# Editing a minibinder against a cyanovirin-N domain-containing protein

A phenylalanine in a target loop marked the site studied here, on a cyanovirin-N domain-containing protein from Cyanophyceae. It lay against the helix of a 74-residue minibinder. All structures were computer models, and all effects on binding were predicted from them rather than measured.

Target sequence: MSKLLKVAIPALSLISITTIPQSALAAVSCETNTANNHSNNSLASCVLSFDANIGLGNNYFACQQKNSISFDEKGQFESCTLGKDLQLRNGNKVTNCLAKGTVNVSISTNGIQTVNCSIIAAN

Starting binder: KKKLKAPTFALMGNSSSTAKEVKKQFEEQVKRTADELDDDDAKLVRRKGKRLMDAFLKNGGKIVKKTIEPEDDD

Predicted complex (target, then binder):
Amino acid sequence: MSKLLKVAIPALSLISITTIPQSALAAVSCETNTANNHSNNSLASCVLSFDANIGLGNNYFACQQKNSISFDEKGQFESCTLGKDLQLRNGNKVTNCLAKGTVNVSISTNGIQTVNCSIIAAN
Amino acid sequence: KKKLKAPTFALMGNSSSTAKEVKKQFEEQVKRTADELDDDDAKLVRRKGKRLMDAFLKNGGKIVKKTIEPEDDD
Repeated sequence: MSKLLKVAIPALSLISITTIPQSALAAVSCETNTANNHSNNSLASCVLSFDANIGLGNNYFACQQKNSISFDEKGQFESCTLGKDLQLRNGNKVTNCLAKGTVNVSISTNGIQTVNCSIIAAN
Repeated sequence: KKKLKAPTFALMGNSSSTAKEVKKQFEEQVKRTADELDDDDAKLVRRKGKRLMDAFLKNGGKIVKKTIEPEDDD
């Protein structure tokens, strides 16, 4: 193996968060002409004017300005680019999501929210 | 100072008890937006921002959204 820079090696991790499927806690400012809406007039996506701190369950996602953010038609948080590292915990499982990586939340057929994000791979 | 360019604000919550947290974050966003604008546009943003927050609280902290248009946008 050639000598590697001592830099994070991105990998993906999934962690389920225990919450009731419902709207995120957010105040969002959108750049002009970047907002897209669901058919029920709720915000679907936009490019953030300012960093936004998005509450989902007991976790807050620091979403980076000038990057896209998206929500489903029920106001549930779907994705953004993280501006800060984020630690997520489910029981004994801990995932450290990297800043500048995309975080995605998917909902299973059972309504369980699963967060996908970039992590540092353990050696 | 800049002129207003129709920003969109969205407020989202799930109960009246969590709406206060969203209110605090939104008030900061309104302030940052208004601080970059000339006096007339800043007053418009603060006024429309307050109306949007009041609607959010009256609606039990459920989703509200507003694009703030300049008064002379023709």

The binder's first strand paired with a target strand, with backbone hydrogen bonds joining binder T8, A10 and M12 to target C30, V28 and A26. The helix covered target L25, A27, Y60 and the loop phenylalanine, F50. Binder K65, on the second strand, reached the target's N41–L43 loop. Each design below added edits to the best design so far.

## P7H and E21I

With P7H and E21I, predicted affinity improved over the starting binder. First-strand P7 had only grazed target C30 and T32, whereas histidine, with its polar ring, hydrogen-bonded to target S29. In the helix, I21 gave up glutamate's hydrogen bond to target Y60 but still rested against that residue. Both edits were carried forward, their separate contributions unknown.

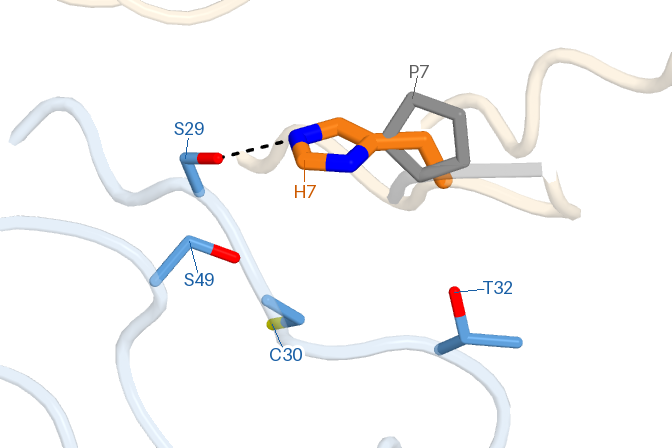
P7H beside target S29, C30, T32 and S49, with the old side chain gray, the new one orange and target residues blue. Throughout, dashed lines are the polar contacts of just the one model drawn; the text follows the consensus of the predictions, so the two can differ.

## A10F and L11S

As a result of A10F and L11S, predicted affinity fell sharply. These first-strand positions had contacted target L43 and A27, respectively, but the variant could not be placed reliably. Phenylalanine may have crowded the paired strands, or serine may have removed useful nonpolar surface.

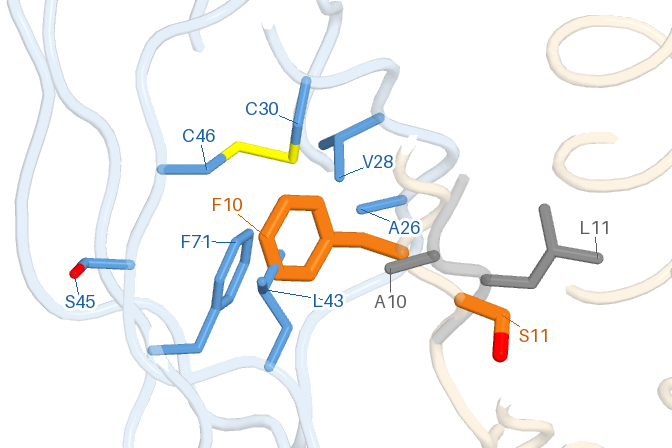
A10F and L11S laid onto the earlier pose, near target V28, L43 and F71.

## F26Y and T33W

The computed verdict on F26Y with T33W was an impaired binder. In the helix, Y26 kept the contact with target A27, and W33 reached target F50, which threonine had only brushed. Binder G13, however, lost its backbone bond to target A24, and binder H7 switched from target S29 to S49. The added bulk may have shifted the neighbouring strand.

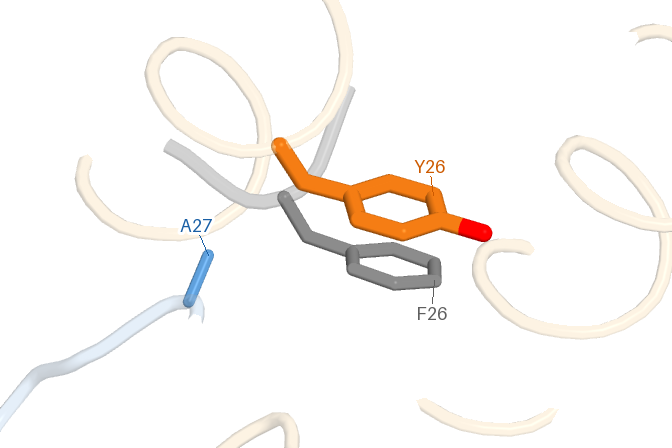
F26Y beside target A27.

## A10M and K65L

Modelled affinity with A10M and K65L was diminished versus the best design so far. Binder M10 kept its backbone bond and added packing against target V28 and F71. Binder L65 only skimmed target N37 and N41–L43, where lysine had packed, and binder G13 lost its bonds to target S23 and A24. These losses apparently outweighed any gain.

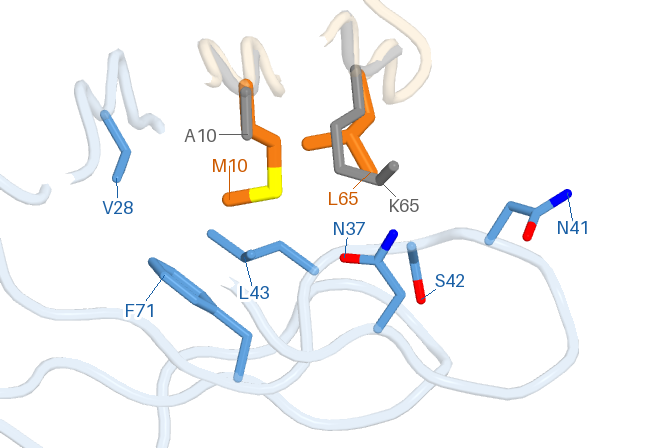
A10M and K65L with target V28, N37, N41, S42, L43 and F71.

## V22I

For V22I, the prediction was that binding held. The larger helix residue extended its contacts from target L25 to A26 and A27, while binder I63 lost contact with target K74. The wider coverage brought no clear benefit, and valine was kept.

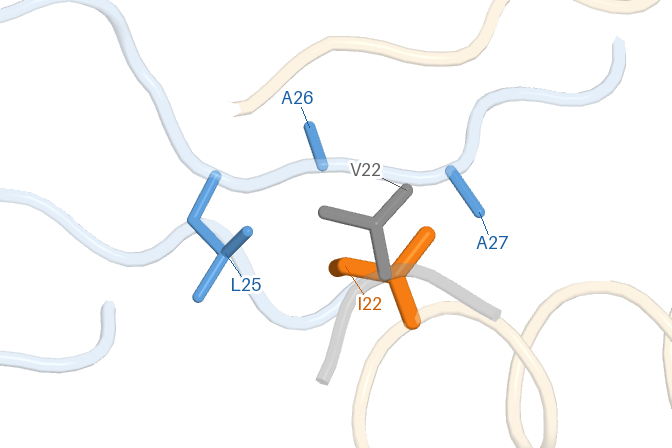
V22I with target L25, A26 and A27.

## F26M

What F26M did to predicted binding was improve it, and the edit was carried forward. Both side chains lay against target A27, and binder L11 lost its contact with that residue, so the contacts did not explain the gain. Flexible methionine may have fitted between helix and target more easily than a rigid ring.

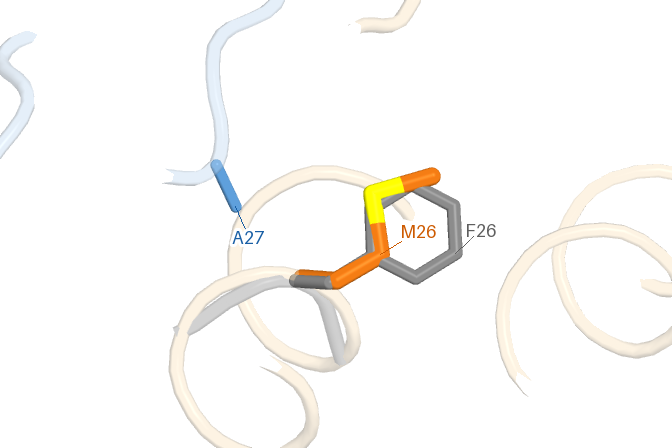
F26M beside target A27.

## V22P and Q25I

With V22P and Q25I, predicted affinity was severely compromised. Binder V22 had touched target L25, and binder Q25 had hydrogen-bonded to the backbone of target N53. No dependable complex emerged for the variant. Proline lacks the amide hydrogen that a helix uses, so distortion was plausible, though this edit was not isolated.

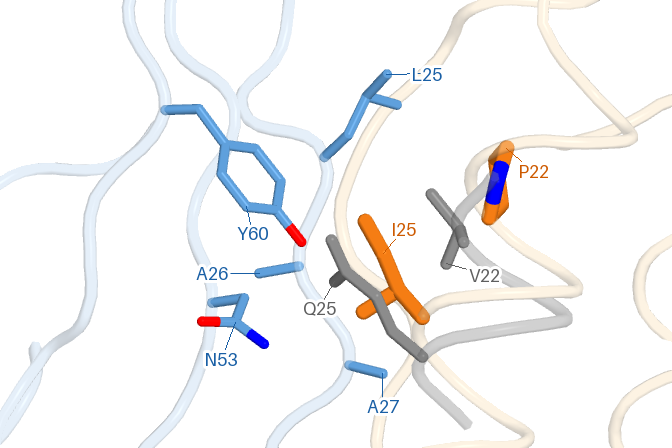
V22P and Q25I with target L25, A26, A27, N53 and Y60.

## K5Y and Q25Y

As a result of K5Y and Q25Y, expected affinity dropped steeply. Binder K5, in the loop before the first strand, had rested on target T32, while binder Q25 had bonded to target N53. With bulky rings replacing both flexible side chains, the binder's placement became uncertain.

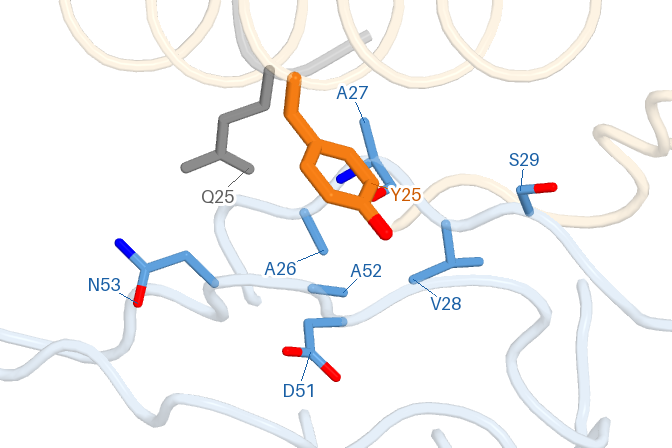
Q25Y laid onto the earlier pose, near target A27, D51 and N53.

## K5Y and R32Y

The predicted verdict on K5Y with R32Y was a greatly impaired binder. The edits removed positive charges from a loop position beside target T32 and a helix position beside target F50. No trustworthy model showed whether tyrosine could replace either contact.

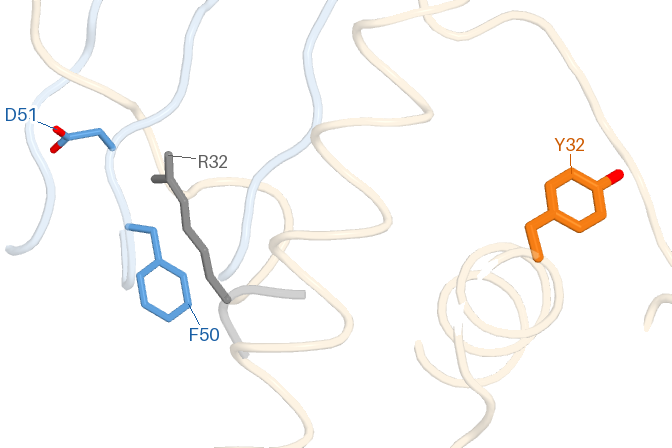
R32Y laid onto the earlier pose, near target F50 and D51.

## K5F

Computed affinity with K5F was far below that of the best design so far. Replacing the lysine beside target T32 was enough to leave the binder without a well-defined position. This suggested that lysine's charge or flexibility mattered, and that K5Y could have accounted for both preceding results.

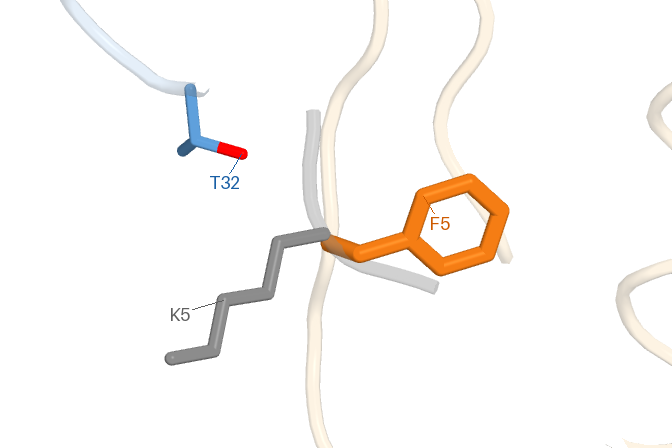
K5F laid onto the earlier pose, beside target T32.

## F9Q

For F9Q, the prediction was that binding worsened greatly. Binder F9 had lain against target S29 from the middle of the pairing strand, and the variant gave no reliable arrangement. The ring may have supplied hydrophobic packing, to the interface or the binder's own fold, that polar glutamine could not.

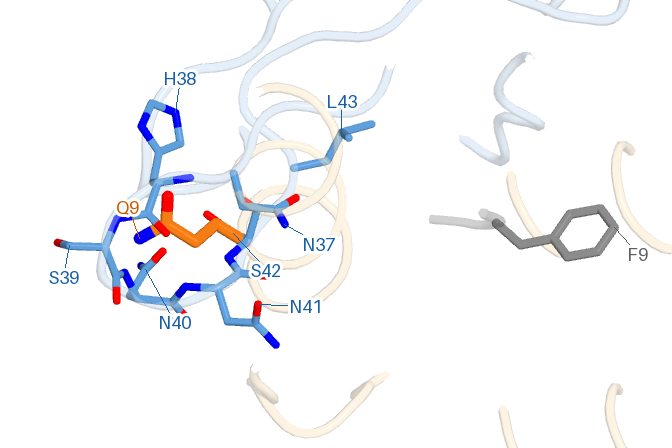
F9Q laid onto the earlier pose, with target N37 through L43.

## K5H and M26V

What K5H and M26V did to modelled binding was reduce it sharply. Binder H5 still touched target T32 and binder V26 still touched target A27, leaving the loss unexplained by contacts. Removing lysine's charge or placing a β-branched residue in the helix may have contributed.

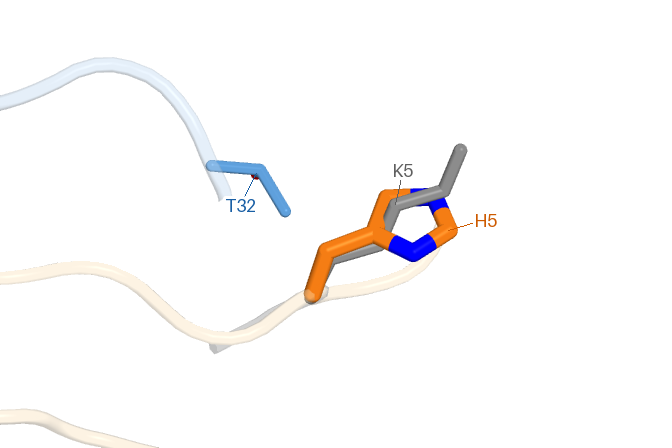
K5H beside target T32.

## K5G and A10R

With K5G and A10R, expected affinity was heavily compromised. Glycine, lacking a side chain, nearly lost touch with target T32. Binder R10 kept the strand pairing, reached target F71 and bonded to the backbone of target G75. However, binder T8, M12 and G13 lost contacts with target A35, F71 and S23, respectively, suggesting that arginine gained ground at its neighbours' expense.

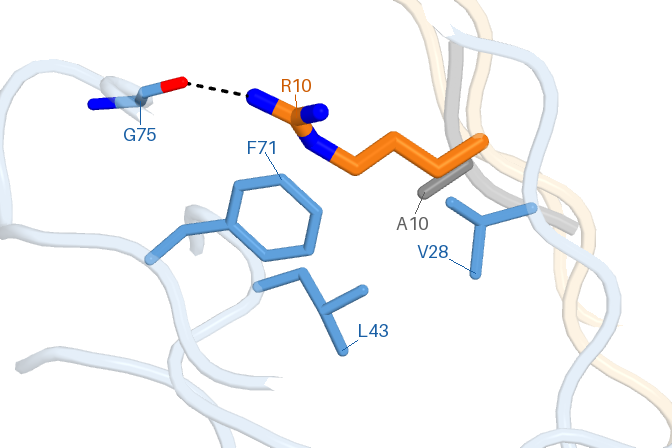
A10R with target V28, L43, F71 and G75.

## A10I and K65E

As a result of A10I and K65E, computed affinity decreased greatly. Binder I10 added packing against target V28, while binder T8 lost its packing against target C30. Binder E65 kept no stable target contact. Unlike lysine, charged glutamate cannot donate a hydrogen bond to target N41, which may explain part of the loss.

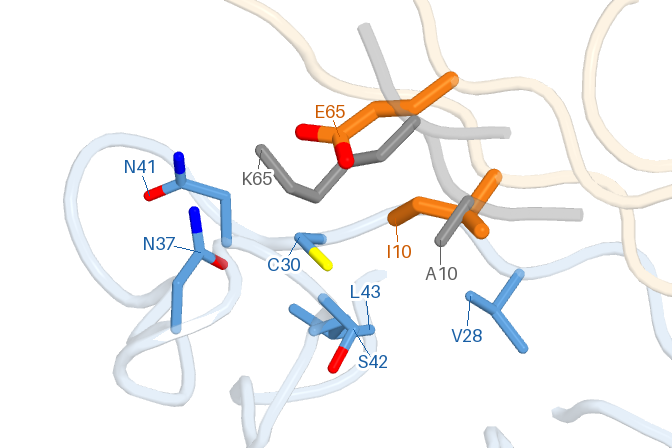
A10I and K65E with target V28, C30, N37, N41, S42 and L43.

## T33I and K65L

The modelled verdict on T33I with K65L was a weaker binder. Binder I33 gained packing against target F50, but binder L65 touched only target L43 and lost lysine's bonds to target N41. Binder M26 also left target A27, so the cost could have arisen at either the helix or the second strand.

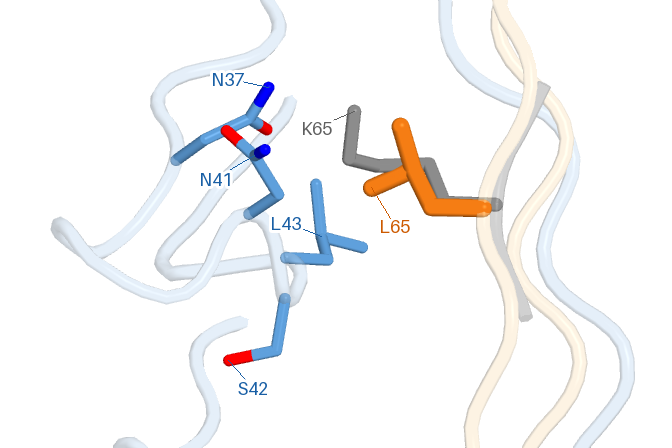
K65L with target N37, N41, S42 and L43.

## Q25L and K65S

Predicted affinity with Q25L and K65S stayed near that of the best design so far, and neither edit was adopted. The leucine lost glutamine's bond to target N53, and the serine scarcely reached target N41, while binder Q29 gained a bond to the backbone of target S29. The lysine's contacts thus appeared dispensable in this combination.

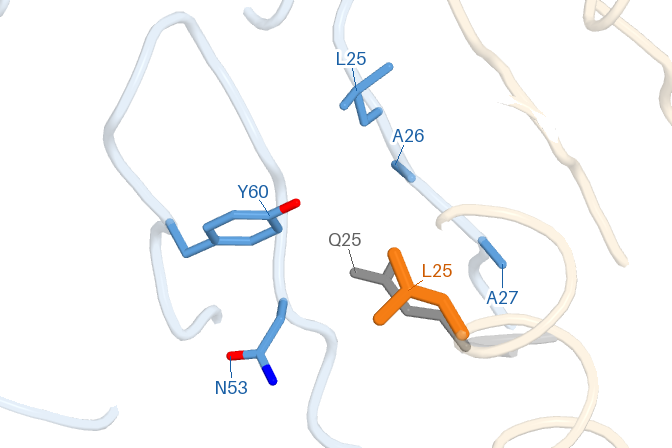
Binder edit Q25L with target L25, A26, A27, N53 and Y60.

## Q29H and I63Q

For Q29H and I63Q, the prediction was that binding improved, and both were kept. In the helix, H29 hydrogen-bonded to the target backbone at A27 instead of D51, and added packing against target S29 and F50. In a binder loop, Q63 retained contact with target S42, and its amide added a bond to the backbone of target L43. Either edit, or both, could have supplied the gain.

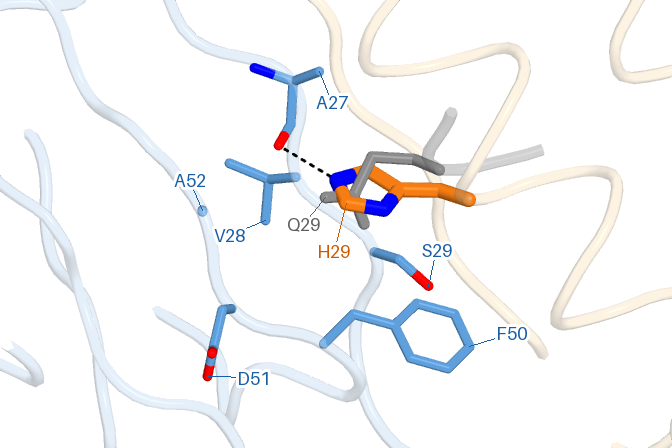
Q29H with target A27, S29, F50 and D51.

## The resulting binder and the target's preferences

The best design overall carried P7H, E21I, F26M, Q29H and I63Q. Its interface was modelled with confidence, and it was predicted to bind far better than the start.

Final binder: KKKLKAHTFALMGNSSSTAKIVKKQMEEHVKRTADELDDDDAKLVRRKGKRLMDAFLKNGGKQVKKTIEPEDDD

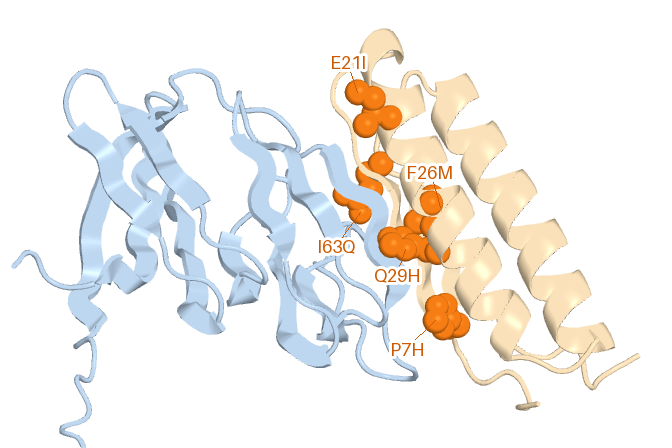
The final complex, with the target pale blue, the binder pale orange and side chains that differ from the start as orange spheres.

The predictions favored a binder strand paired with target A26–C30 through T8, A10 and M12, supported by lysine at binder position 5 and phenylalanine at 9. On the helix, they favored valine or isoleucine at 22 and flexible methionine at 26 over the target's nonpolar L25–V28 stretch. Hydrogen-bonding side chains were favored around this core, although only within paired edits: histidine at 7 by target S29, histidine at 29 by target A27 and F50, and glutamine at 63 by target L43.

The clearest changes to avoid were phenylalanine at binder position 5 and glutamine at 9. Larger residues at 10 or 33, proline at 22, and leucine or glutamate at 65 appeared only in paired edits with weaker predicted binding, whereas serine at 65 was tolerated in one pairing. Added bulk often made new contacts, but the predictions favored designs that also preserved the existing backbone pairing.